User: The target is the Rho-GAP domain of human unconventional myosin-IXb: DSLTSDKASVPIVLEKLLEHVEMHGLYTEGLYRKSGAANRTRELRQALQTDPAAVKLENFPIHAITGVLKQWLRELPEPLMTFAQYGDFLRAVELPEKQEQLAAIYAVLEHLPEANHNSLERLIFHLVKVALLEDVNRMSPGALAIIFAPCLLRCPDNSDPLTSMKDVLKITTCVEMLIKEQMRKY

The starting binder is a nanobody: QLQLVESGGGLVQAGGSMRLSCAASGSTANYPMGWHRQAPGKQRELVAAIGRDRTSYDDSVKGRFTISRDNTKNTVYLQMNSLKVEDTAVYYCARLSFTDGGPRFYWGQGTQVTVSS

Computed backbone of the complex, before any changes:
């Protein structure tokens, strides 16, 4: 359990992927939006499962690397922003004023386990770096939020399609607000 | 690219029944599909949804409306029974798609349902 075995650190696979994208991918048009070839993405995923330290990410196309990162987040047994806090994040974005929404979102973040909070913080700062280069890569905070919100927030009762469809805009807003607020502080 | 075309709306008396159809130009089988409605002066609201294995309904229509789909025809249906005047609205079919580019809603043009007393 990589998230619980080292409370002070970000999982090795996550950090390796983020560092590579920061060094080599920030100027790529459509970063995270575009897909890599399925066979290369599968190959990379398998290599990372076998021995993440041995993988040479420079041997893979950038869109395979971002694809594996999104898949890694989606496949966590519990989403990074947790099942327990899901409802509270959604209630936060339902508040009438933006400043209230932000305050509530950050209050909910304080309830995340330390490992989750650290990994989320690392990811959000990464997304800020991507968004700061929007003029080159074409990835706005909103575009990134659309992509990453379903990777980070999943309904605990995943079997209710009415709730799932209603929630899509709210989870996107939540993640977009996180990215934008951290951009403002950057 | 994906087109959704609703049909089957019209005028119906309170207490009556009506079936709406939503023909898709592509697959509906593995995508959440929903019916939304918008009454005059109100916001569009999701009233029925169908996922891979389950259906669910807003409380205002539960027990009266049934969503279903026929994957061989790429068509989603809304069977509306025991209709009430407050069900009067334009009804929209929607597909939610999850791609590497994120979630997207695809909407039809809508079909008018009018329930007279």
């Amino acid at each position: 359990d990589s998230l619980t075995s080292d409370k002070a650190s970000v999982p090795i696979v996550l950090e390796k992927l983020l560092e590579h994208v920061e060094m080599h991918g920030l100027y790529t048009e459509g970063l995270y939006r575009k897909s890599g070839a399925a066979n290369r993405t599968r190959e990379l995923r398998q290599a990372l499962q076998t021995d993440p330290a041995a993988v040479k990410l420079e041997n893979f196309p950038i869109h395979a690397i971002t694809g594996v990162l999104k898949q890694w987040l989606r496949e966590l047994p519990e989403p990074l922003m947790t099942f327990a806090q899901y409802g509270d994040f959604l209630r936060a974005v339902e508040l009438p004023e933006k400043q209230e929404q932000l305050a509530a979102i950050y209050a909910v973040l304080e309830h995340l386990p330390e490992a989750n909070h650290n990994s989320l913080e690392r990811l959000i700062f990464h997304l800020v770096k991507v968004a700061l280069l929007e003029d080159v890569n074409r990835m706005s905070p909103g575009a990134l939020a659309i992509i990453f919100a379903p990777c980070l927030l999943r309904c605990p009762d995943n079997s209710d399609p009415l709730t799932s469809m209603k929630d899509v805009l709210k989870i996107t807003t939540c993640v977009e607000m996180l990215i934008k607020e951290q951009m403002r502080k950057y | 690219q994906l087109q959704l075309v609703e049909s089957g709306g019209g005028l119906v008396q309170a207490g009556g029944s009506m079936r709406l159809s939503c023909a898709a130009s592509g697959s509906t089988a593995n995508y959440p599909m929903g019916w939304h409605r918008q009454a005059p002066g109100k916001q569009r609201e999701l009233v029925a949804a169908i996922g891979r294995d389950r259906t669910s309904y807003d409380d205002s229509v539960k027990g009266r409306f049934t969503i279903s789909r026929d994957n061989t025809k790429n068509t989603v249906y809304l069977q509306m029974n025991s209709l009430k005047v407050e069900d009067t609205a334009v009804y929209y079919c929607a597909r939610l798609s999850f791609t590497d580019g994120g979630p997207r809603f695809y909407w039809g043009q809508g079909t008018q349902v009018t329930v007279s007393s």

What is the site like?

Advisor: The target's helices offer hydrophobic residues, including Ile146, Pro150, Leu162, Met165, Val168 and Leu169, and the basic Lys70, Arg74 and Lys166. Loops add Tyr32 to Ser35 and Asp160. All structures and outcomes here are predicted, with no measurements behind them. Numbering runs sequentially along each chain, without an antibody scheme.

User: How would binding shift if the binder took on P103Y?

Advisor: It would probably strengthen greatly, making this the current lead. The starting nanobody has no reliable placement, whereas the variant settles with CDR3's Tyr103 against the target's Pro150 and Val168. The larger side chain plausibly supplies a hydrophobic anchor, and removing proline may also free the backbone.

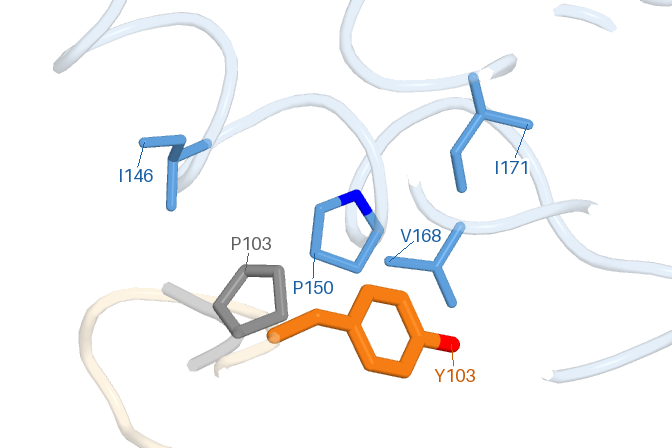
P103Y, with the old side chain gray, the new one orange, and target residues Ile146, Pro150, Val168 and Ile171 blue. The close-ups each come from a single predicted structure, whose polar contacts are dashed; the text goes by what most predictions agree on, which may be fewer bonds.

User: Where does Y57I land relative to the current lead?

Advisor: On par in the predictions, so Tyr57 stays. Both side chains at this CDR2 position only graze the target's Leu162, which suggests little is at stake.

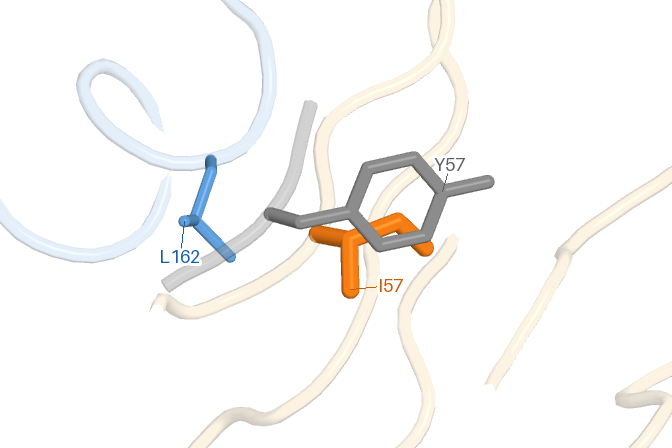
Y57I beside the target's Leu162.

User: What is the expected outcome of R54M?

Advisor: Likely comparable binding, so the lead is unchanged. In CDR2, methionine keeps arginine's packing against the target's Ser159 and Pro161 but loses the hydrogen bond to Ser159. Gains elsewhere may compensate: binder Phe98 meets target Arg74, and binder Tyr103 forms a backbone hydrogen bond with target Ile146.

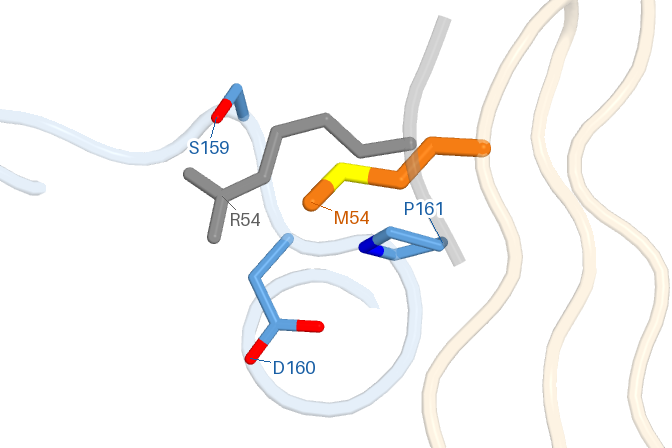
R54M with target residues Ser159, Asp160 and Pro161.

User: How would binding change with F105V?

Advisor: It would likely weaken sharply. Phe105 in CDR3 lies across the target's Met165, Val168 and Leu169, and with valine the nanobody has no dependable pose. Valine is probably too short to cover that hydrophobic helix face.

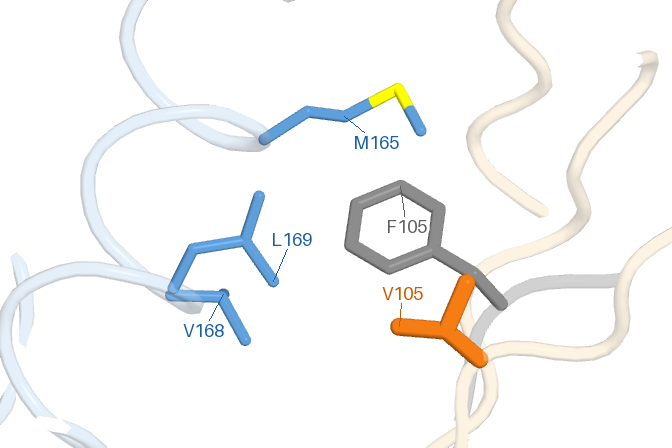
F105V with target residues Met165, Val168 and Leu169.

User: Where does S56I land?

Advisor: Far below the lead, as modelled. Ser56 in CDR2 rests against the target's Pro161 and hydrogen-bonds to its Asp160 and the backbone of Leu162. Isoleucine adds bulk and lacks the hydroxyl, which may be why no convincing complex emerges.

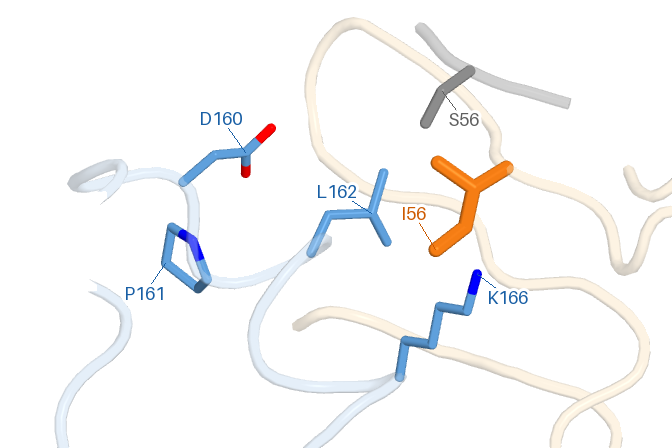
S56I with target residues Asp160, Pro161, Leu162 and Lys166.

User: What should we expect from F105A?

Advisor: Binding is likely much impaired. Alanine removes the ring that covers the target's Met165, Val168 and Leu169, and the placement becomes uncertain. As with valine, a small hydrophobic group seems insufficient.

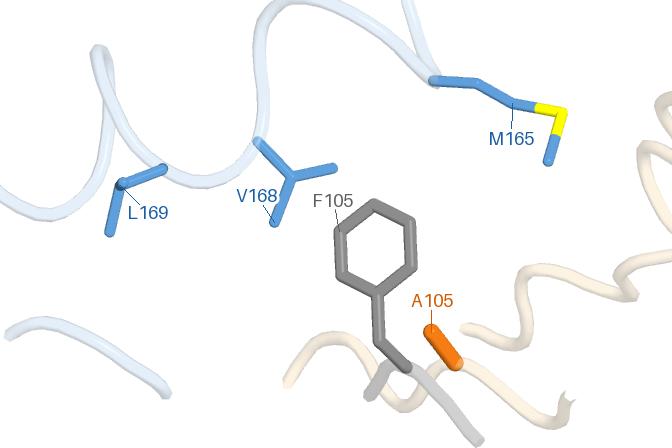
F105A beside the target's Met165, Val168 and Leu169.

User: How would R54L shift binding?

Advisor: It would likely weaken. Leucine still meets the target's Ser159 and Pro161 but drops the hydrogen bond to Ser159. Methionine loses that bond without penalty, so the bond alone cannot explain this. Leucine's branched shape may fit less well.

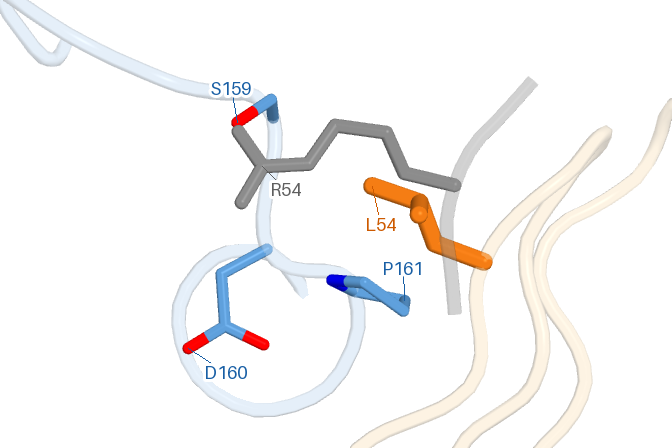
R54L with target residues Ser159, Asp160 and Pro161.

User: Where does F105I stand against the lead?

Advisor: Below it, by prediction. Isoleucine only brushes the target's Val168 and Leu169 and misses Met165, while binder Leu96 loses touch with Val168. Binder Tyr103 gains contacts with target Ile146, Val168 and Thr172, apparently without making up the difference. Isoleucine costs less than valine or alanine, consistent with a need for broad hydrophobic coverage.

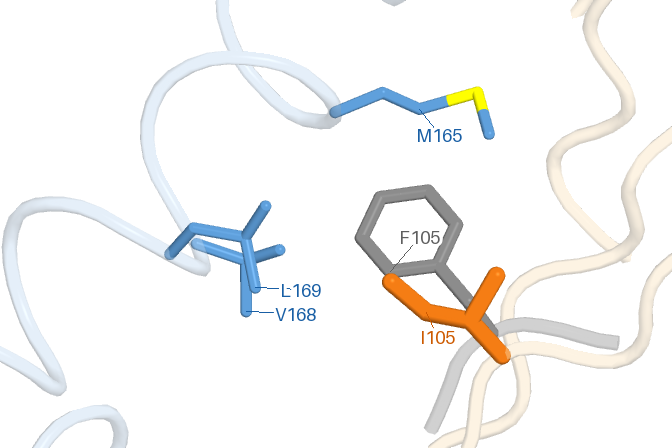
F105I with target residues Met165, Val168 and Leu169.

User: What is the expected result of S56F?

Advisor: Likely a severe loss of binding, with no trustworthy pose. A phenyl ring cannot reproduce serine's hydrogen bonds to the target's Asp160 and Leu162. Together with S56I, this suggests a tight, polar spot.

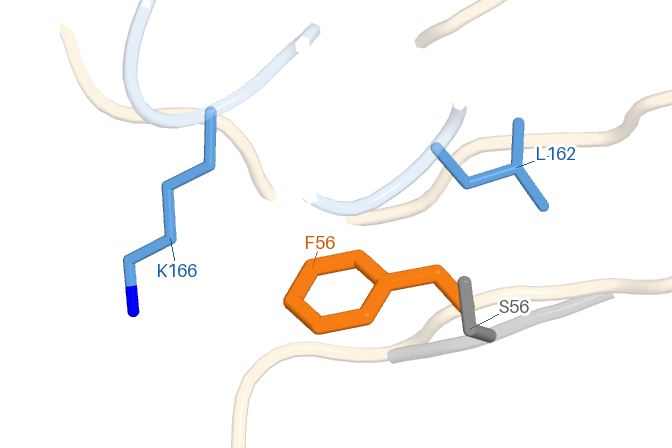
S56F, with the old binder laid onto the new pose, near target Leu162 and Lys166.

User: How would binding respond to G101S?

Advisor: It would probably not shift, so Gly101 stays. This CDR3 glycine skims the target's Ile146 and Ile147, while serine hydrogen-bonds to the backbone of target Arg33. Other contacts rearrange, and binder Asp58 loses its salt bridge to target Lys166, so gains and losses may cancel.

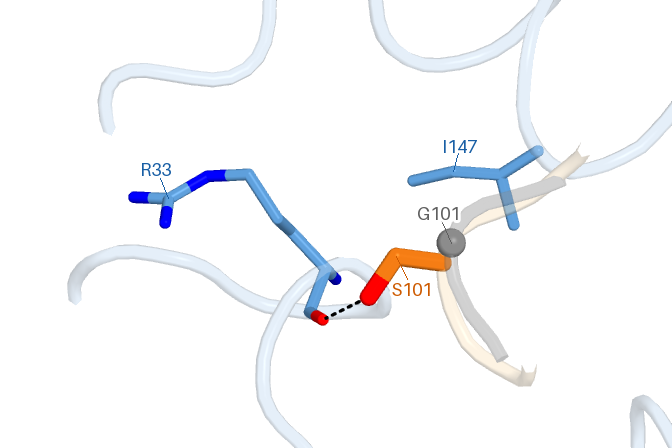
G101S with target residues Arg33 and Ile147.

User: Where does D100G land?

Advisor: Below the lead in predicted binding. Asp100 in CDR3 hydrogen-bonds to the target's Ser35 and forms a salt bridge with its Lys70. Glycine retains only a backbone hydrogen bond to Lys70, so the carboxylate appears valuable at this basic patch.

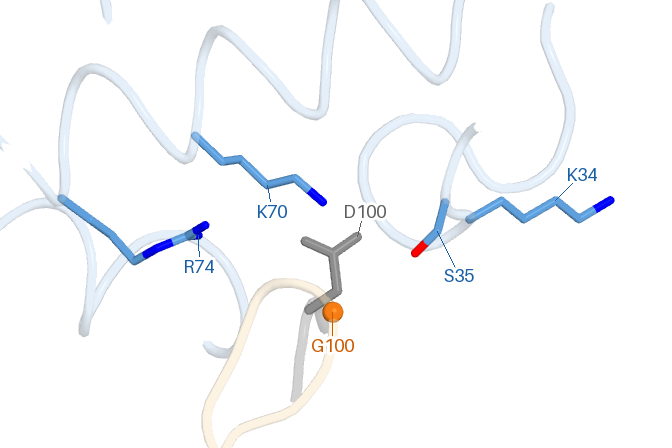
D100G with target residues Lys34, Ser35, Lys70 and Arg74.

User: What outcome is expected for G102H?

Advisor: Likely impaired binding. In CDR3, histidine presses against the target's Ile146 and Ile147, which glycine hardly reaches. However, binder Asp100 loses its salt bridge and backbone hydrogen bond to target Lys70, and binder Arg54 loses its bond to target Ser159. The added bulk may displace more useful polar contacts.

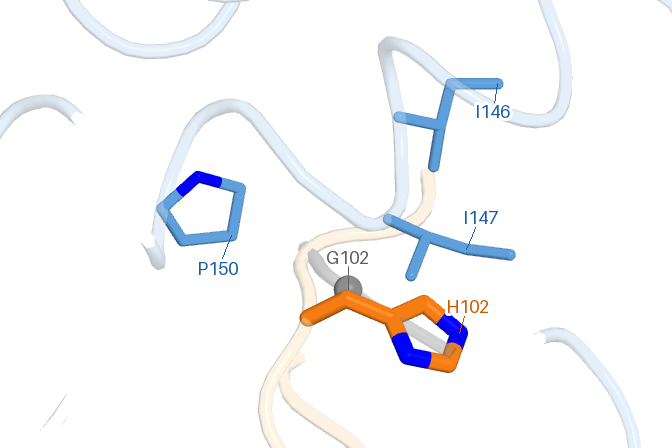
G102H with target residues Ile146, Ile147 and Pro150.

User: How would binding shift with A49L?

Advisor: It would probably weaken greatly. Ala49 in CDR2 sits against the target's Pro161 and Leu162, and with leucine the nanobody cannot be placed with confidence. There is presumably room for little more than a methyl group.

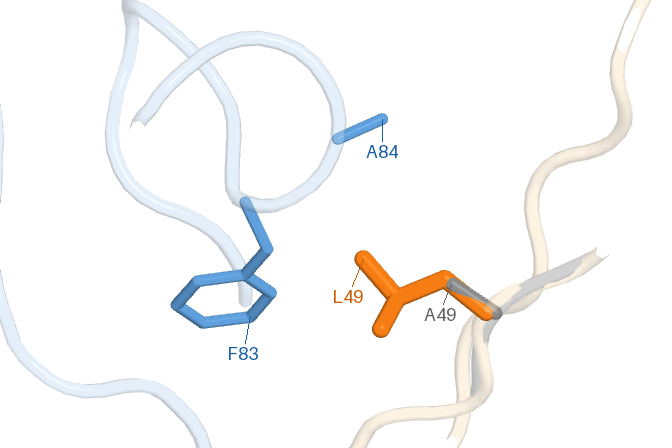
A49L, with the old binder laid onto the new pose, near target Phe83 and Ala84.

User: Where does G101Y fall relative to the lead?

Advisor: Below it, as computed. Tyrosine reaches the target's Lys34 and Ser35, hydrogen-bonding to the latter. Meanwhile the binder's Leu46, Arg54 and Leu96 lose interactions with target Lys166, Ser159 and Val168, respectively. Accommodating the ring seems to cost more across the interface than it gains locally.

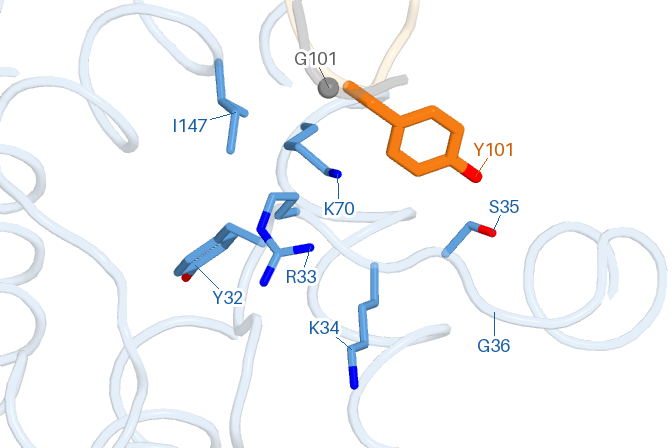
G101Y with the target's Tyr32 to Gly36 stretch, Lys70 and Ile147.

User: What is the expected outcome of Y103I?

Advisor: Likely improved binding, and this variant becomes the current lead. Isoleucine keeps the contacts with the target's Pro150 and Val168 and adds a backbone-to-backbone hydrogen bond with its Ile146. A beta-branched residue may favor the extended backbone suited to that pairing. The gain comes even though binder Leu46 and Phe105 lose some packing.

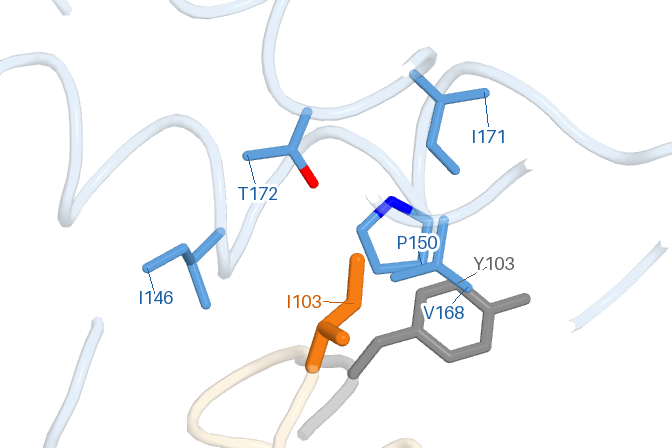
Y103I with target residues Ile146, Pro150, Val168, Ile171 and Thr172.

User: How would R54L affect binding in this lead?

Advisor: It would likely weaken here too. Arg54 now only rests against the target's Ser159, while leucine also reaches Pro161. Binder Leu46 and Phe105 regain packing, but binder Phe98 leaves target Pro150. These contacts do not clearly explain the decline.

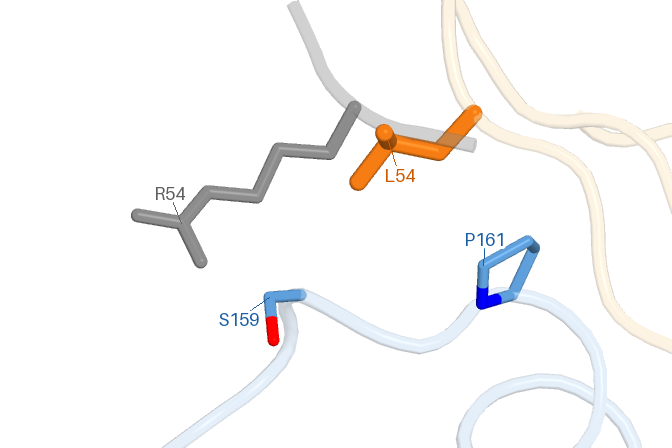
R54L with target residues Ser159 and Pro161.

User: Where does F98I land?

Advisor: Above the lead in the predictions, so it is carried forward. Phe98 in CDR3 touches the target's Pro150 and Val168, whereas isoleucine touches only Pro150. A smaller hydrophobic residue may fit more easily next to binder Ile103, though the contacts alone do not account for the gain.

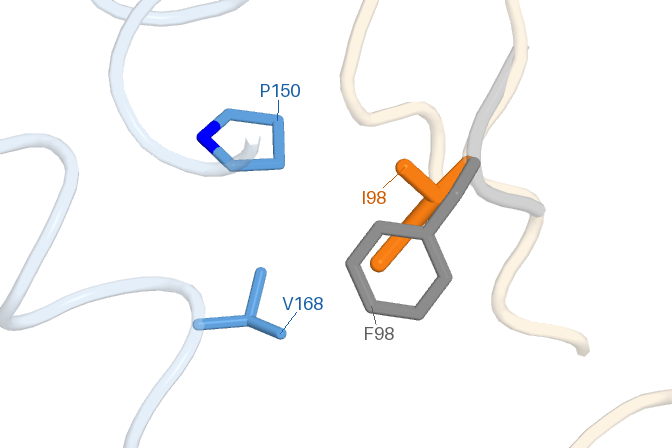
F98I with target residues Pro150 and Val168.

User: What should we expect from L96S?

Advisor: Binding is likely far poorer. Leu96 in CDR3 nestles against the target's Met165 and Val168, while serine scarcely reaches Met165. A small polar group probably leaves this hydrophobic surface poorly covered, despite a new contact between binder Ile103 and target Ile171.

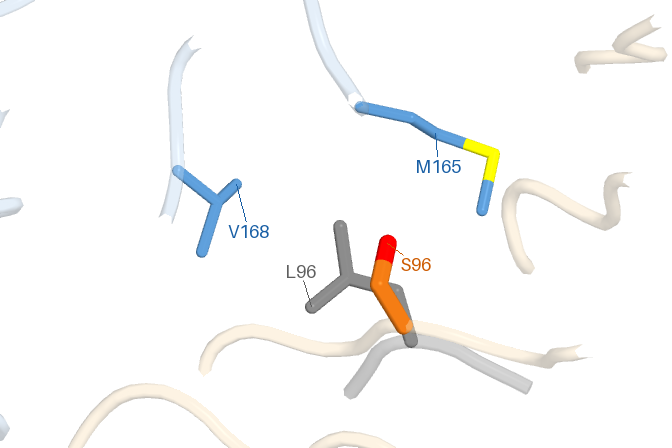
L96S with target residues Met165 and Val168.

User: How would binding shift with S97D?

Advisor: It would probably stay about the same, so Ser97 is kept. Neither residue at this CDR3 position makes a lasting contact with the target. Binder Arg54 picks up interactions with target Ser159 and Asp160, with no evident benefit.

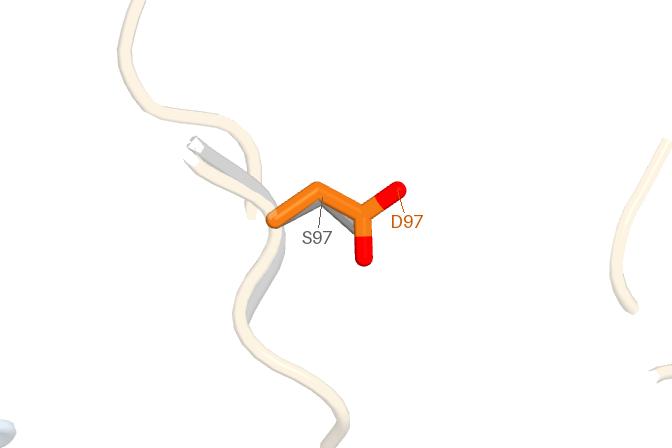
S97D, with no target residue close enough to be drawn.

User: Which design is best overall?

Advisor: The one carrying F98I/P103I, with position 103 reached by way of tyrosine. It is predicted to bind far better than the start, with a confidently modelled interface.

Its sequence is: QLQLVESGGGLVQAGGSMRLSCAASGSTANYPMGWHRQAPGKQRELVAAIGRDRTSYDDSVKGRFTISRDNTKNTVYLQMNSLKVEDTAVYYCARLSITDGGIRFYWGQGTQVTVSS

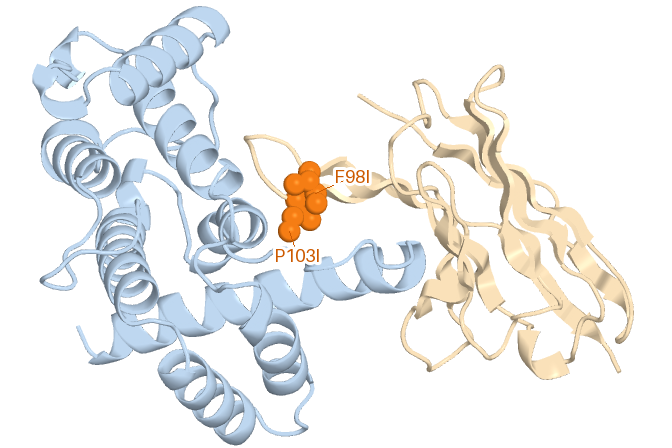
The final complex, with the target pale blue, the binder pale orange and side chains that differ from the start as orange spheres.

User: What does this target want from a binder?

Advisor: The predictions favor a hydrophobic CDR3 surface over the target's Pro150, Met165, Val168 and Leu169. On the binder, that means leucine at 96, a broad ring at 105, and isoleucine rather than an aromatic residue at 98 and 103, with the backbone of 103 pairing with target Ile146.

Around that core, they favor polar partners. Binder Asp100 meets target Ser35, Lys70 and Arg74, and the small binder Ser56 bonds to target Asp160 and the Leu162 backbone. Binder Asp58 pairs with target Lys166, and binder Pro32 and Leu46 add packing, though no variant tests these three.

They disfavor bulk at binder positions 49 and 56, rings at 101 and 102, leucine at 54, smaller side chains at 96 and 105, and loss of the acid at 100. A new contact is not expected to help much if making it disturbs those already in place.